A glutamine on a surface helix, flanked by exposed nonpolar side chains, marks this site on the phosphorylated carbohydrates phosphatase of Streptococcus. The binder is an antibody Fv, numbered sequentially along each chain. Every structure and outcome here comes from computation, with nothing measured.

Target: MDTYDLPWNFDQTLEKVYELEARILARGVNLKKGAKNLLAFLEREGISIALATSSVESRARMILDSNGILSLFDHLVFAKDVKRSKPYPDIFLKACRDLNVLPENCLVLEDSEAGIEAAYRAGIPVICIPDLKIPAQSFLNKTEQVFQDLDAVRDYLECKKENQ

Starting design: VH: EVQLQQSGAEIVRSGASVKLSCAASGFTLANLYVHWVKQRPEQGLEWIGWIFPRSGVAAYAPKFQGKATMTADTSSNTAYLQLSRLTSEDTAVYFCNGYRLYPSGELIDYWGQGTTLTVSS VL: DVLMTQTPLSLPVSLGDQASISCRSSQSLLLIDGNNELEWYLQKPGQSPKLLIYKASNRFSGVPDRFSGSGSGTDFTLKISRVEAEDLGVYYCFQTTQDPLTFGGGTKLEIK

This is the structural model for those sequences.
């Protein structure tokens, strides 16, 4: 009964370690709407943030650095750091191991079918923020929540904090 | 009793707008994907779009962009379809469908009974 | 858009016959999780559609064993091993791999 009604546990969201795909933060070299505001909120709340991206390391670092957000990340995991790329869970599980946290205590933010599948296989709750392509329904069904943009994620988390 | 109860038949003048409702009872709509499907007389099924009620994220078929607006009110457990600038082409039965396949393997697939819309000149 | 083509458009049968309905997509429905995102629905006159098969071959709860789905990629088949009167109506395939989600044109299963 309750397994299919697995609402996002609002009380626990602020206690998770966040694992972010770089693509949700930037389009090309420019940040997406709400990226800085979300990262600032997470930092203010003392929430650990890891990067777990399929992007090439030099490109991901360049984008994050040029936008002044690279130092906000507590840990970085790139495609080169794992044997198998998304949709295999390797990159997210490596982030969990490096941070010494259980998958159920992490939260993935992703935009892609491969990323959602990777998080699902890792046993990590995932939130989808679609970009150019909305993932197929079957992948969205594996997510805790779907938000239009990063400002919506931040507003949601702020609402949760105010109600604690 | 689990059901999606759709609003009653509508006869509306050409050029007007209408808002159809789809109310869930016996289950929570907030975490299901709500699809809207159109069926013109003696014709096949046509997908309009889906909305995820908890967040309001929606996807529309290009044909219905600008024609249809989907919304949901989780507090009343109800999804809505608004159709604007009605023409005779909008005369049809409109179905709502709550759908989700959970990680447990449980599949939810509930259909409303359909709402008949007739657009008069 | 993914074009879904069903054949035949009309399928007259006698009760007890086997029936076979084809659905072909213009693009592969096989996604990176290994699933074919193809559903089959039955719509009886005056009723809403009812789900029969999801992910190409899985029977939805309560659907009789005489219904089976098969296929992968772009070519899918729904089979009914022994048609009963309650099986009459219009069958639709439906793809959920990408927007816009699309139905096939329908196959009317009728007595003759």
């Amino acid at each position: 009964m309750d397994t299919y009604d697995l609402p996002w546990n609002f009380d626990q969201t602020l206690e998770k370690v966040y694992e972010l795909e770089a693509r949700i933060l930037a389009r090309g070299v420019n940040l997406k709407k709400g990226a800085k505001n979300l990262l600032a909120f997470l930092e203010r709340e003392g929430i650990s943030i890891a990067l777990a991206t399929s992007s090439v390391e030099s490109r991901a670092r360049m984008i994050l650095d040029s936008n002044g957000i690279l130092s906000l990340f507590d840990h970085l995991v790139f495609a080169k750091d794992v044997k198998r790329s998304k949709p295999y869970p390797d990159i997210f599980l490596k982030a969990c191991r490096d941070l010494n946290v259980l998958p159920e205590n992490c939260l993935v933010l992703e935009d892609s079918e491969a990323g959602i599948e990777a998080a699902y296989r890792a046993g990590i709750p995932v939130i989808c923020i679609p970009d150019l392509k909305i993932p197929a329904q079957s992948f969205l069904n594996k997510t805790e929540q779907v938000f239009q943009d990063l400002d919506a994620v931040r507003d949601y988390l702020e609402c949760k904090k105010e109600n604690q | 009793e689990v059901q999606l109860q759709q609003s009653g038949a509508e006869i509306v003048r050409s050029g007007a707008s209408v808002k159809l409702s789809c109310a869930a009872s016996g289950f929570t709509l907030a975490n299901l994907y709500v699809h809207w499907v159109k069926q013109r007389p003696e014709q096949g099924l046509e997908w309009i779009g889906w909305i995820f009620p908890r967040s309001g994220v929606a996807a529309y078929a290009p044909k219905f962009q600008g024609k249809a607006t989907m919304t949901a009110d989780t507090s009343s457990n109800t999804a809505y379809l608004q159709l604007s600038r009605l023409t005779s082409e909008d005369t049809a039965v409109y179905f709502c469908n709550g759908y989700r396949l959970y990680p447990s393997g449980e599949l939810i697939d509930y259909w409303g009974q359909g709402t008949t819309l007739t657009v008069s000149s | 858009d993914v074009l879904m083509t069903q054949t035949p458009l009309s399928l007259p049968v006698s009760l007890g016959d086997q029936a076979s309905i084809s659905c072909r997509s213009s693009q592969s429905l096989l996604l990176i999780d290994g699933n074919n995102e193809l559903e089959w629905y039955l719509q009886k006159p005056g009723q809403s559609p009812k789900l029969l098969i999801y992910k190409a071959s899985n029977r939805f709860s309560g659907v009789p064993d005489r219904f089976s789905g098969s296929g992968s990629g772009t070519d899918f088949t729904l089979k009914i091993s022994r048609v009963e009167a309650e099986d009459l109506g219009v069958y639709y395939c439906f793809q959920t791999t990408q927007d816009p989600l699309t139905f096939g044109g329908g196959t009317k299963l009728e007595i003759k």

That glutamine, target Gln137, starts out against heavy Tyr33 and hydrogen-bonded to heavy His35. Nearby, light Leu31 and Ile32 rest on target Phe139. Each mutant builds on the best design so far.

## Mutant 1

Q: Is predicted binding lost with heavy Tyr102 to Phe and light Asp99 to Asn?

A: No, it is gained, and both edits are kept. Heavy Tyr102 lies against target Tyr4, while Phe, lacking the hydroxyl, only grazes target Asn141. Light 99 sheds its charge and a faint contact with target Ile134, and heavy Pro103 leaves target Tyr120. These contacts do not explain the gain, and neither edit can be credited alone.

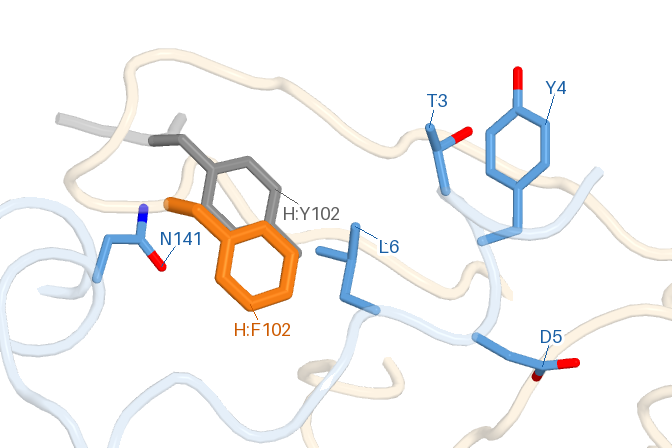
Heavy Tyr102 (gray) to Phe (orange), with target residues including Tyr4 and Asn141 in blue. In every panel, a dashed line is a polar contact in that particular model; some don't hold up in repeat predictions, and the text doesn't count them.

## Mutant 2

Q: Could you say whether the binder is predicted to attach better after heavy Tyr110 to Asp?

A: No, about as before, so Tyr stays. Its ring only brushes target Tyr4, and Asp makes no lasting contact, suggesting little is at stake here.

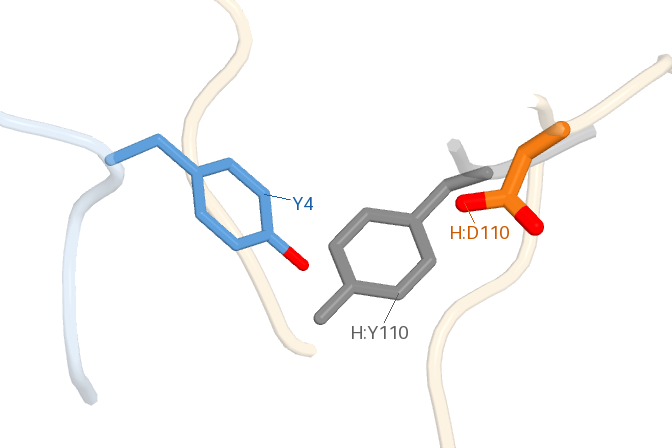
Heavy Tyr110 to Asp, with target Tyr4.

## Mutant 3

Q: Do heavy Tyr33 to Asp and heavy Phe52 to Tyr improve or worsen predicted binding?

A: They worsen it greatly and are dropped. Heavy Tyr33 covers target Gln137 and Leu140 and hydrogen-bonds to the latter's backbone. Asp bonds to the glutamine but loses the leucine. Heavy 52 stays on target Val146 and adds a hydrogen bond to target Gln145. A short, charged side chain probably suits the nonpolar leucine poorly, though the edits are not separated.

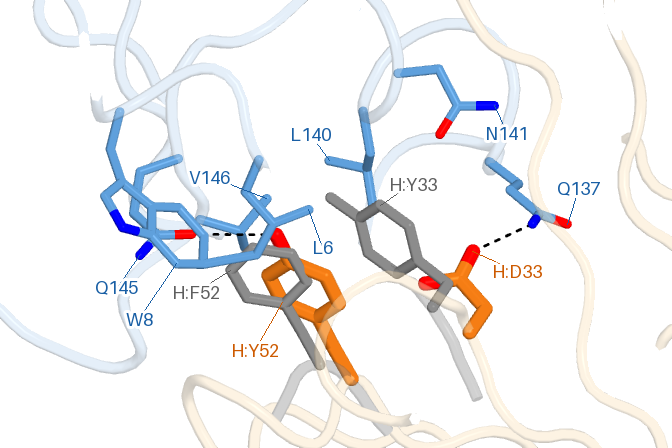
Heavy Tyr33 to Asp and Phe52 to Tyr, with target Gln137, Leu140, Gln145 and Val146.

## Mutant 4

Q: What is the predicted effect of heavy Ala58 to Trp and heavy Arg100 to Lys on binding, in brief?

A: Strongly negative, and neither is kept. Beforehand, heavy Ala58 skims target Ile134 and heavy Arg100 hydrogen-bonds to the backbone of target Thr143. The mutant cannot be placed reliably on the target, so crowding by Trp and poorer hydrogen bonding by Lys are only guesses.

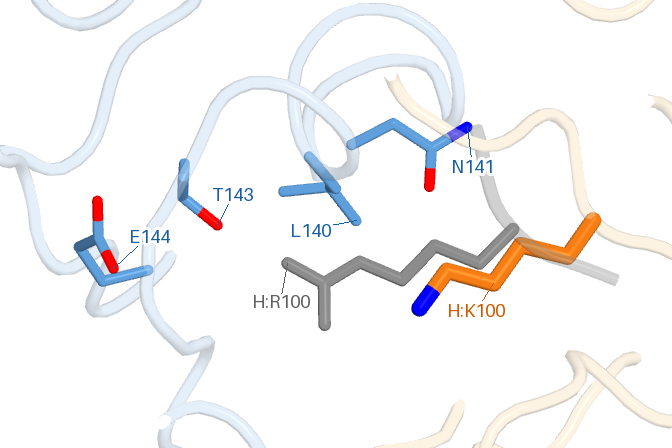
Heavy Arg100 to Lys, with target Leu140, Asn141, Thr143 and Glu144.

## Mutant 5

Q: What consequence do heavy Ala59 to Val and light Ile32 to Thr have for modelled binding?

A: It becomes much weaker, so both are discarded. Light Ile32 nestles against target Pro87, Glu113, Ala114 and Phe139, with its backbone hydrogen-bonded to target Arg121. The smaller, polar Thr merely grazes target Arg121 and Phe139. That loss plausibly outweighs the closer contact of heavy Val59 with target Ile134, although either edit could be responsible.

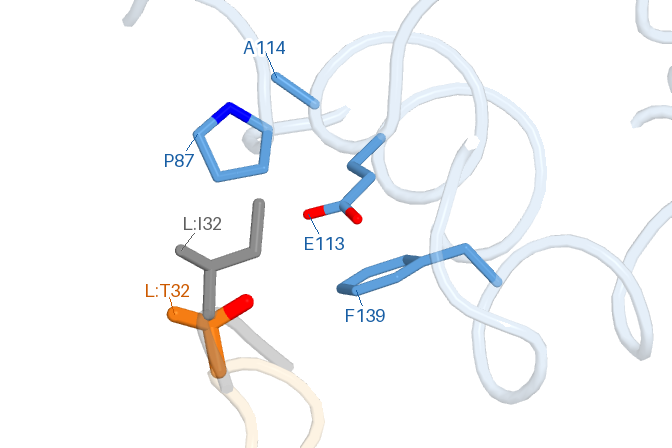
Light Ile32 to Thr, with target Pro87, Glu113, Ala114 and Phe139.

## Mutant 6

Q: Is predicted binding lost with light Leu31 to Val?

A: Yes, it declines sharply, and Leu stays. Both side chains rest on target Phe139, so the contacts leave the drop unexplained. Perhaps the shorter Val, branched near the backbone, fits the ring less snugly.

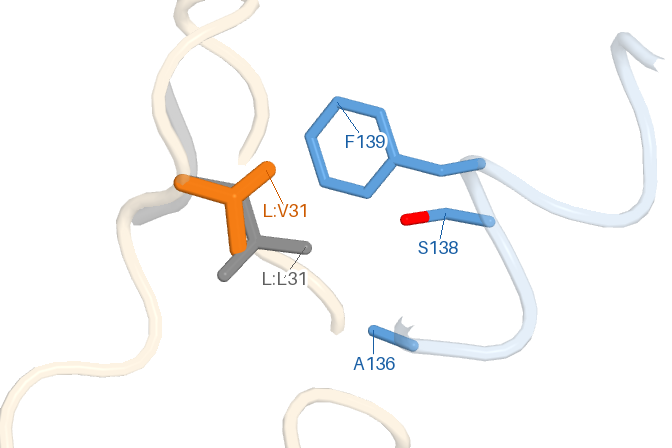
Light Leu31 to Val, with target Ala136, Ser138 and Phe139.

## Mutant 7

Q: Is the binder expected to attach better after heavy Tyr110 to Val?

A: No, much as before, and the edit is not adopted. Like Asp, Val gives up the glancing contact with target Tyr4, which appears dispensable.

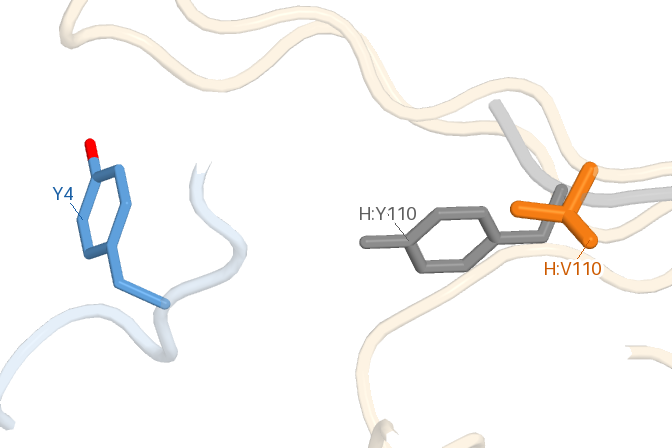
Heavy Tyr110 to Val, with target Tyr4.

## Mutant 8

Q: Can you tell me whether heavy Tyr33 to Leu improves or worsens computed binding?

A: It worsens it, so Tyr remains. Leu still meets target Gln137 but loses both the packing and the hydrogen bond with target Leu140. The binder shifts, and heavy His35 replaces heavy Trp50 in bonding to target Gln137. Being nonpolar seems insufficient without a ring's reach.

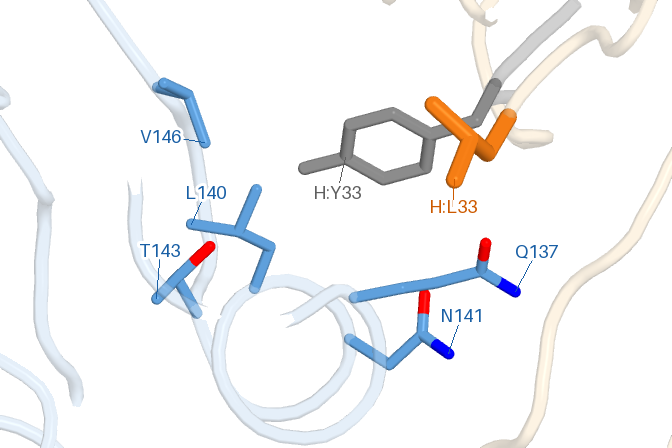
Heavy Tyr33 to Leu, with target Gln137, Leu140 and Val146.

## Mutant 9

Q: What is the effect of heavy Arg54 to Phe on predicted binding?

A: Positive, and this becomes the best design so far. Arg hardly reaches target Gln145 and Tyr156, whereas Phe settles against both and against target Phe147. A flat, nonpolar ring probably suits this aromatic patch better than a flexible, charged chain.

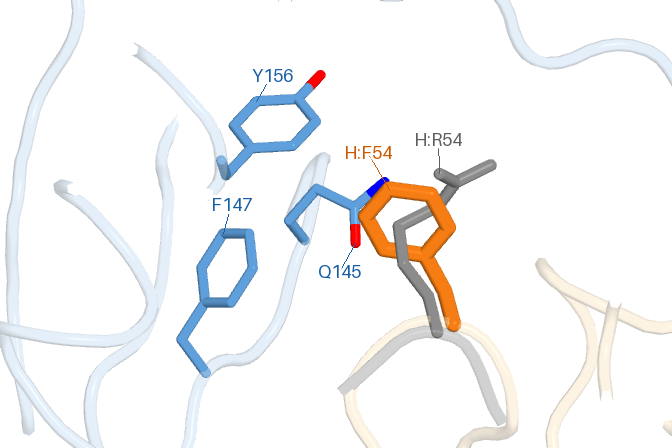
Heavy Arg54 to Phe, with target Gln145, Phe147 and Tyr156.

## Mutant 10

Q: What do heavy Leu32 to Gly and heavy Leu101 to Ile mean for predicted binding?

A: It becomes weaker, and both are dropped. Heavy 32 has no stable target contact either way, while heavy Ile101 sits closer to target Asn141 than Leu does. The binder shifts, parting heavy Val57 from target Phe147 and light Ile32 from target Glu113. Gly may loosen its loop, but its effect is not isolated.

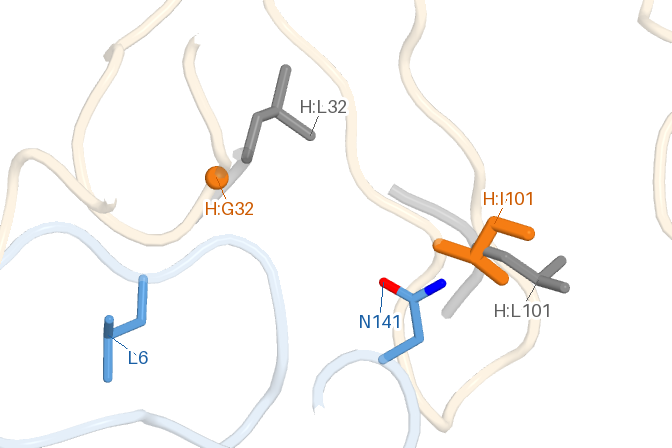
Heavy Leu101 to Ile and Leu32 to Gly, with target Leu6 and Asn141.

## Mutant 11

Q: Is modelled binding lost with heavy Tyr33 to Pro and light Thr97 to Asp?

A: Yes, it falls steeply, and neither is kept. Pro retains none of the tyrosine's contacts with target Gln137, Leu140 and Val146. Light 97 just brushes target Ala136 in either form. The missing ring is the likelier cause, though the added charge may contribute.

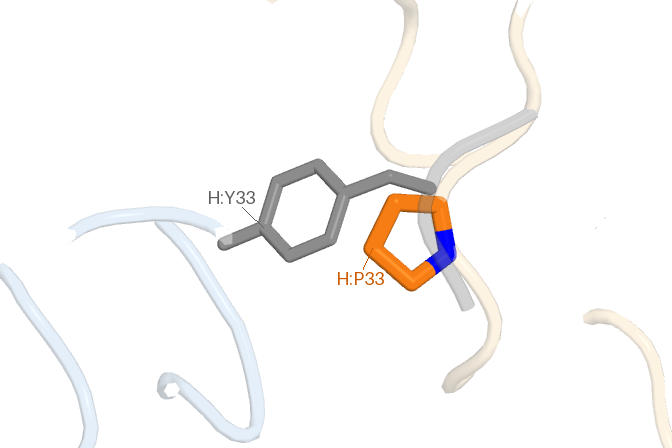
Heavy Tyr33 to Pro, with the old binder overlaid on the new pose.

## Mutant 12

Q: Could you say whether the binder is predicted to attach better after heavy Phe54 to Trp?

A: No, far less well, so Phe stays. Trp still lies against target Gln145 and Tyr156 but loses target Phe147. The double ring may be too bulky to sit as Phe does.

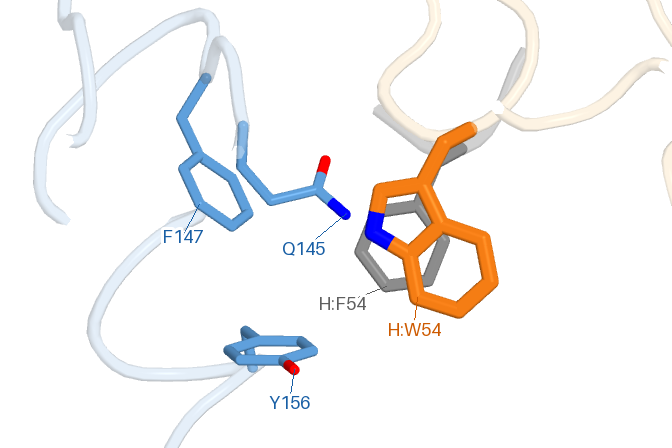
Heavy Phe54 to Trp, with target Gln145, Phe147 and Tyr156.

## Mutant 13

Q: Does heavy Leu32 to Asn improve or worsen expected binding?

A: It worsens it and is set aside. Neither side chain holds a contact with the target, so the cause is presumably indirect. Leu may brace the loop carrying heavy Tyr33, which would also fit the Gly mutant.

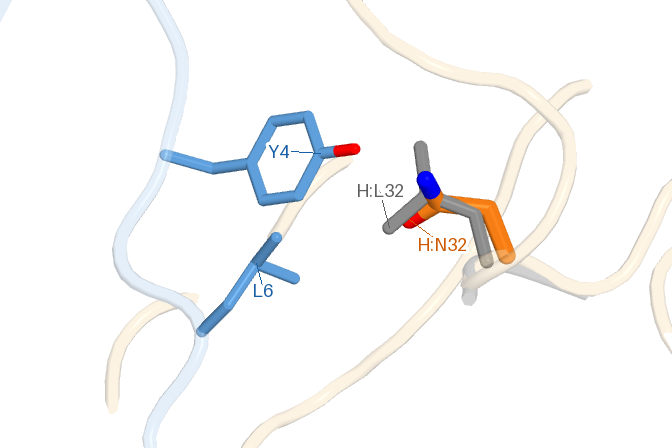
Heavy Leu32 to Asn, with target Tyr4 and Leu6.

## Mutant 14

Q: What is the predicted effect of heavy Tyr33 to Phe on binding?

A: Positive, and the edit is carried forward. Phe stays against target Gln137 and Leu140, giving up target Val146 and the backbone hydrogen bond. Heavy Arg100 also comes to rest on target Asn141. The ring, rather than the hydroxyl, appears to be what Asp, Leu and Pro lack.

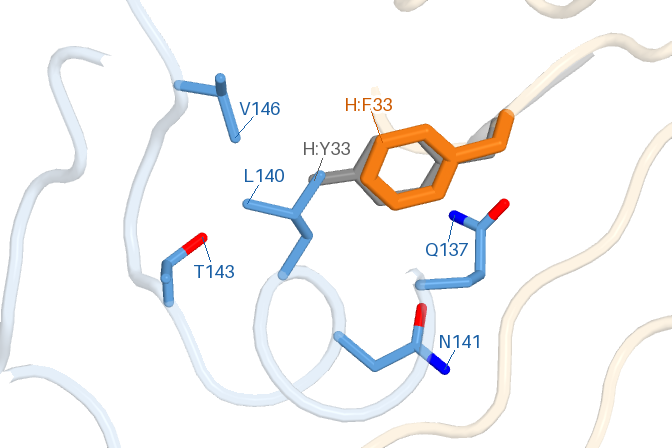
Heavy Tyr33 to Phe, with target Gln137, Leu140, Asn141 and Val146.

## Mutant 15

Q: What consequence do light Ile32 to Pro and light Glu37 to His have for predicted binding?

A: It becomes stronger, and both are kept. Light Pro32 retains target Pro87 and trades target Glu113, Ala114 and Phe139 for packing against target Glu117 and Arg121. Light His37 touches target Ser138, as Glu does, and adds a hydrogen bond to it. The binder shifts, bringing heavy Tyr99 onto target Gln137 and heavy Ala59 onto target Ile134. A stiffer loop, the new bond or both may help.

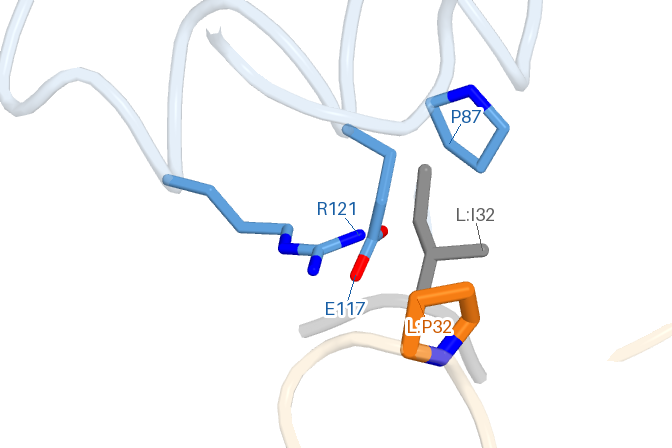
Light Ile32 to Pro, with target Pro87, Glu117 and Arg121 and the old binder overlaid on the new pose.

## What the target wants

Mutant 15 is the best design overall, predicted to bind far better than the start, with a confidently modelled interface. It carries Phe at heavy 33, 54 and 102, plus light Pro32, His37 and Asn99.

Final design: VH: EVQLQQSGAEIVRSGASVKLSCAASGFTLANLFVHWVKQRPEQGLEWIGWIFPFSGVAAYAPKFQGKATMTADTSSNTAYLQLSRLTSEDTAVYFCNGYRLFPSGELIDYWGQGTTLTVSS VL: DVLMTQTPLSLPVSLGDQASISCRSSQSLLLPDGNNHLEWYLQKPGQSPKLLIYKASNRFSGVPDRFSGSGSGTDFTLKISRVEAEDLGVYYCFQTTQNPLTFGGGTKLEIK

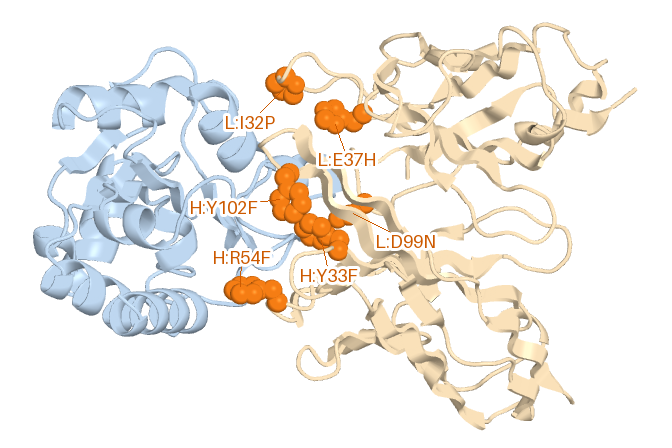
The final complex, with the target pale blue, the binder pale orange and the changed side chains as orange spheres.

The predictions favor nonpolar side chains of the right size and shape: Phe at heavy 33 against target Gln137 and Leu140, Phe at heavy 54 against target Gln145 and Phe147, and Leu at light 31 against target Phe139. They also favor Leu at heavy 32, probably as loop support. Light Pro32 with His37, and heavy Phe102 with light Asn99, are supported only as pairs.

Polar contacts complete the modelled interface. Heavy His35 bonds to target Gln137, heavy Arg100 to the backbone of target Thr143 and Glu144, and light His37 and Thr96 to target Ser138, while light Asp33 forms a salt bridge with target Lys142.

Heavy 110 tolerates Asp or Val. The predictions disfavor removing the ring at heavy 33, enlarging it at heavy 54, shortening light 31 or making heavy 32 polar. Thr at light 32, Trp at heavy 58 and Lys at heavy 100 also warrant caution, though each appears only alongside another edit.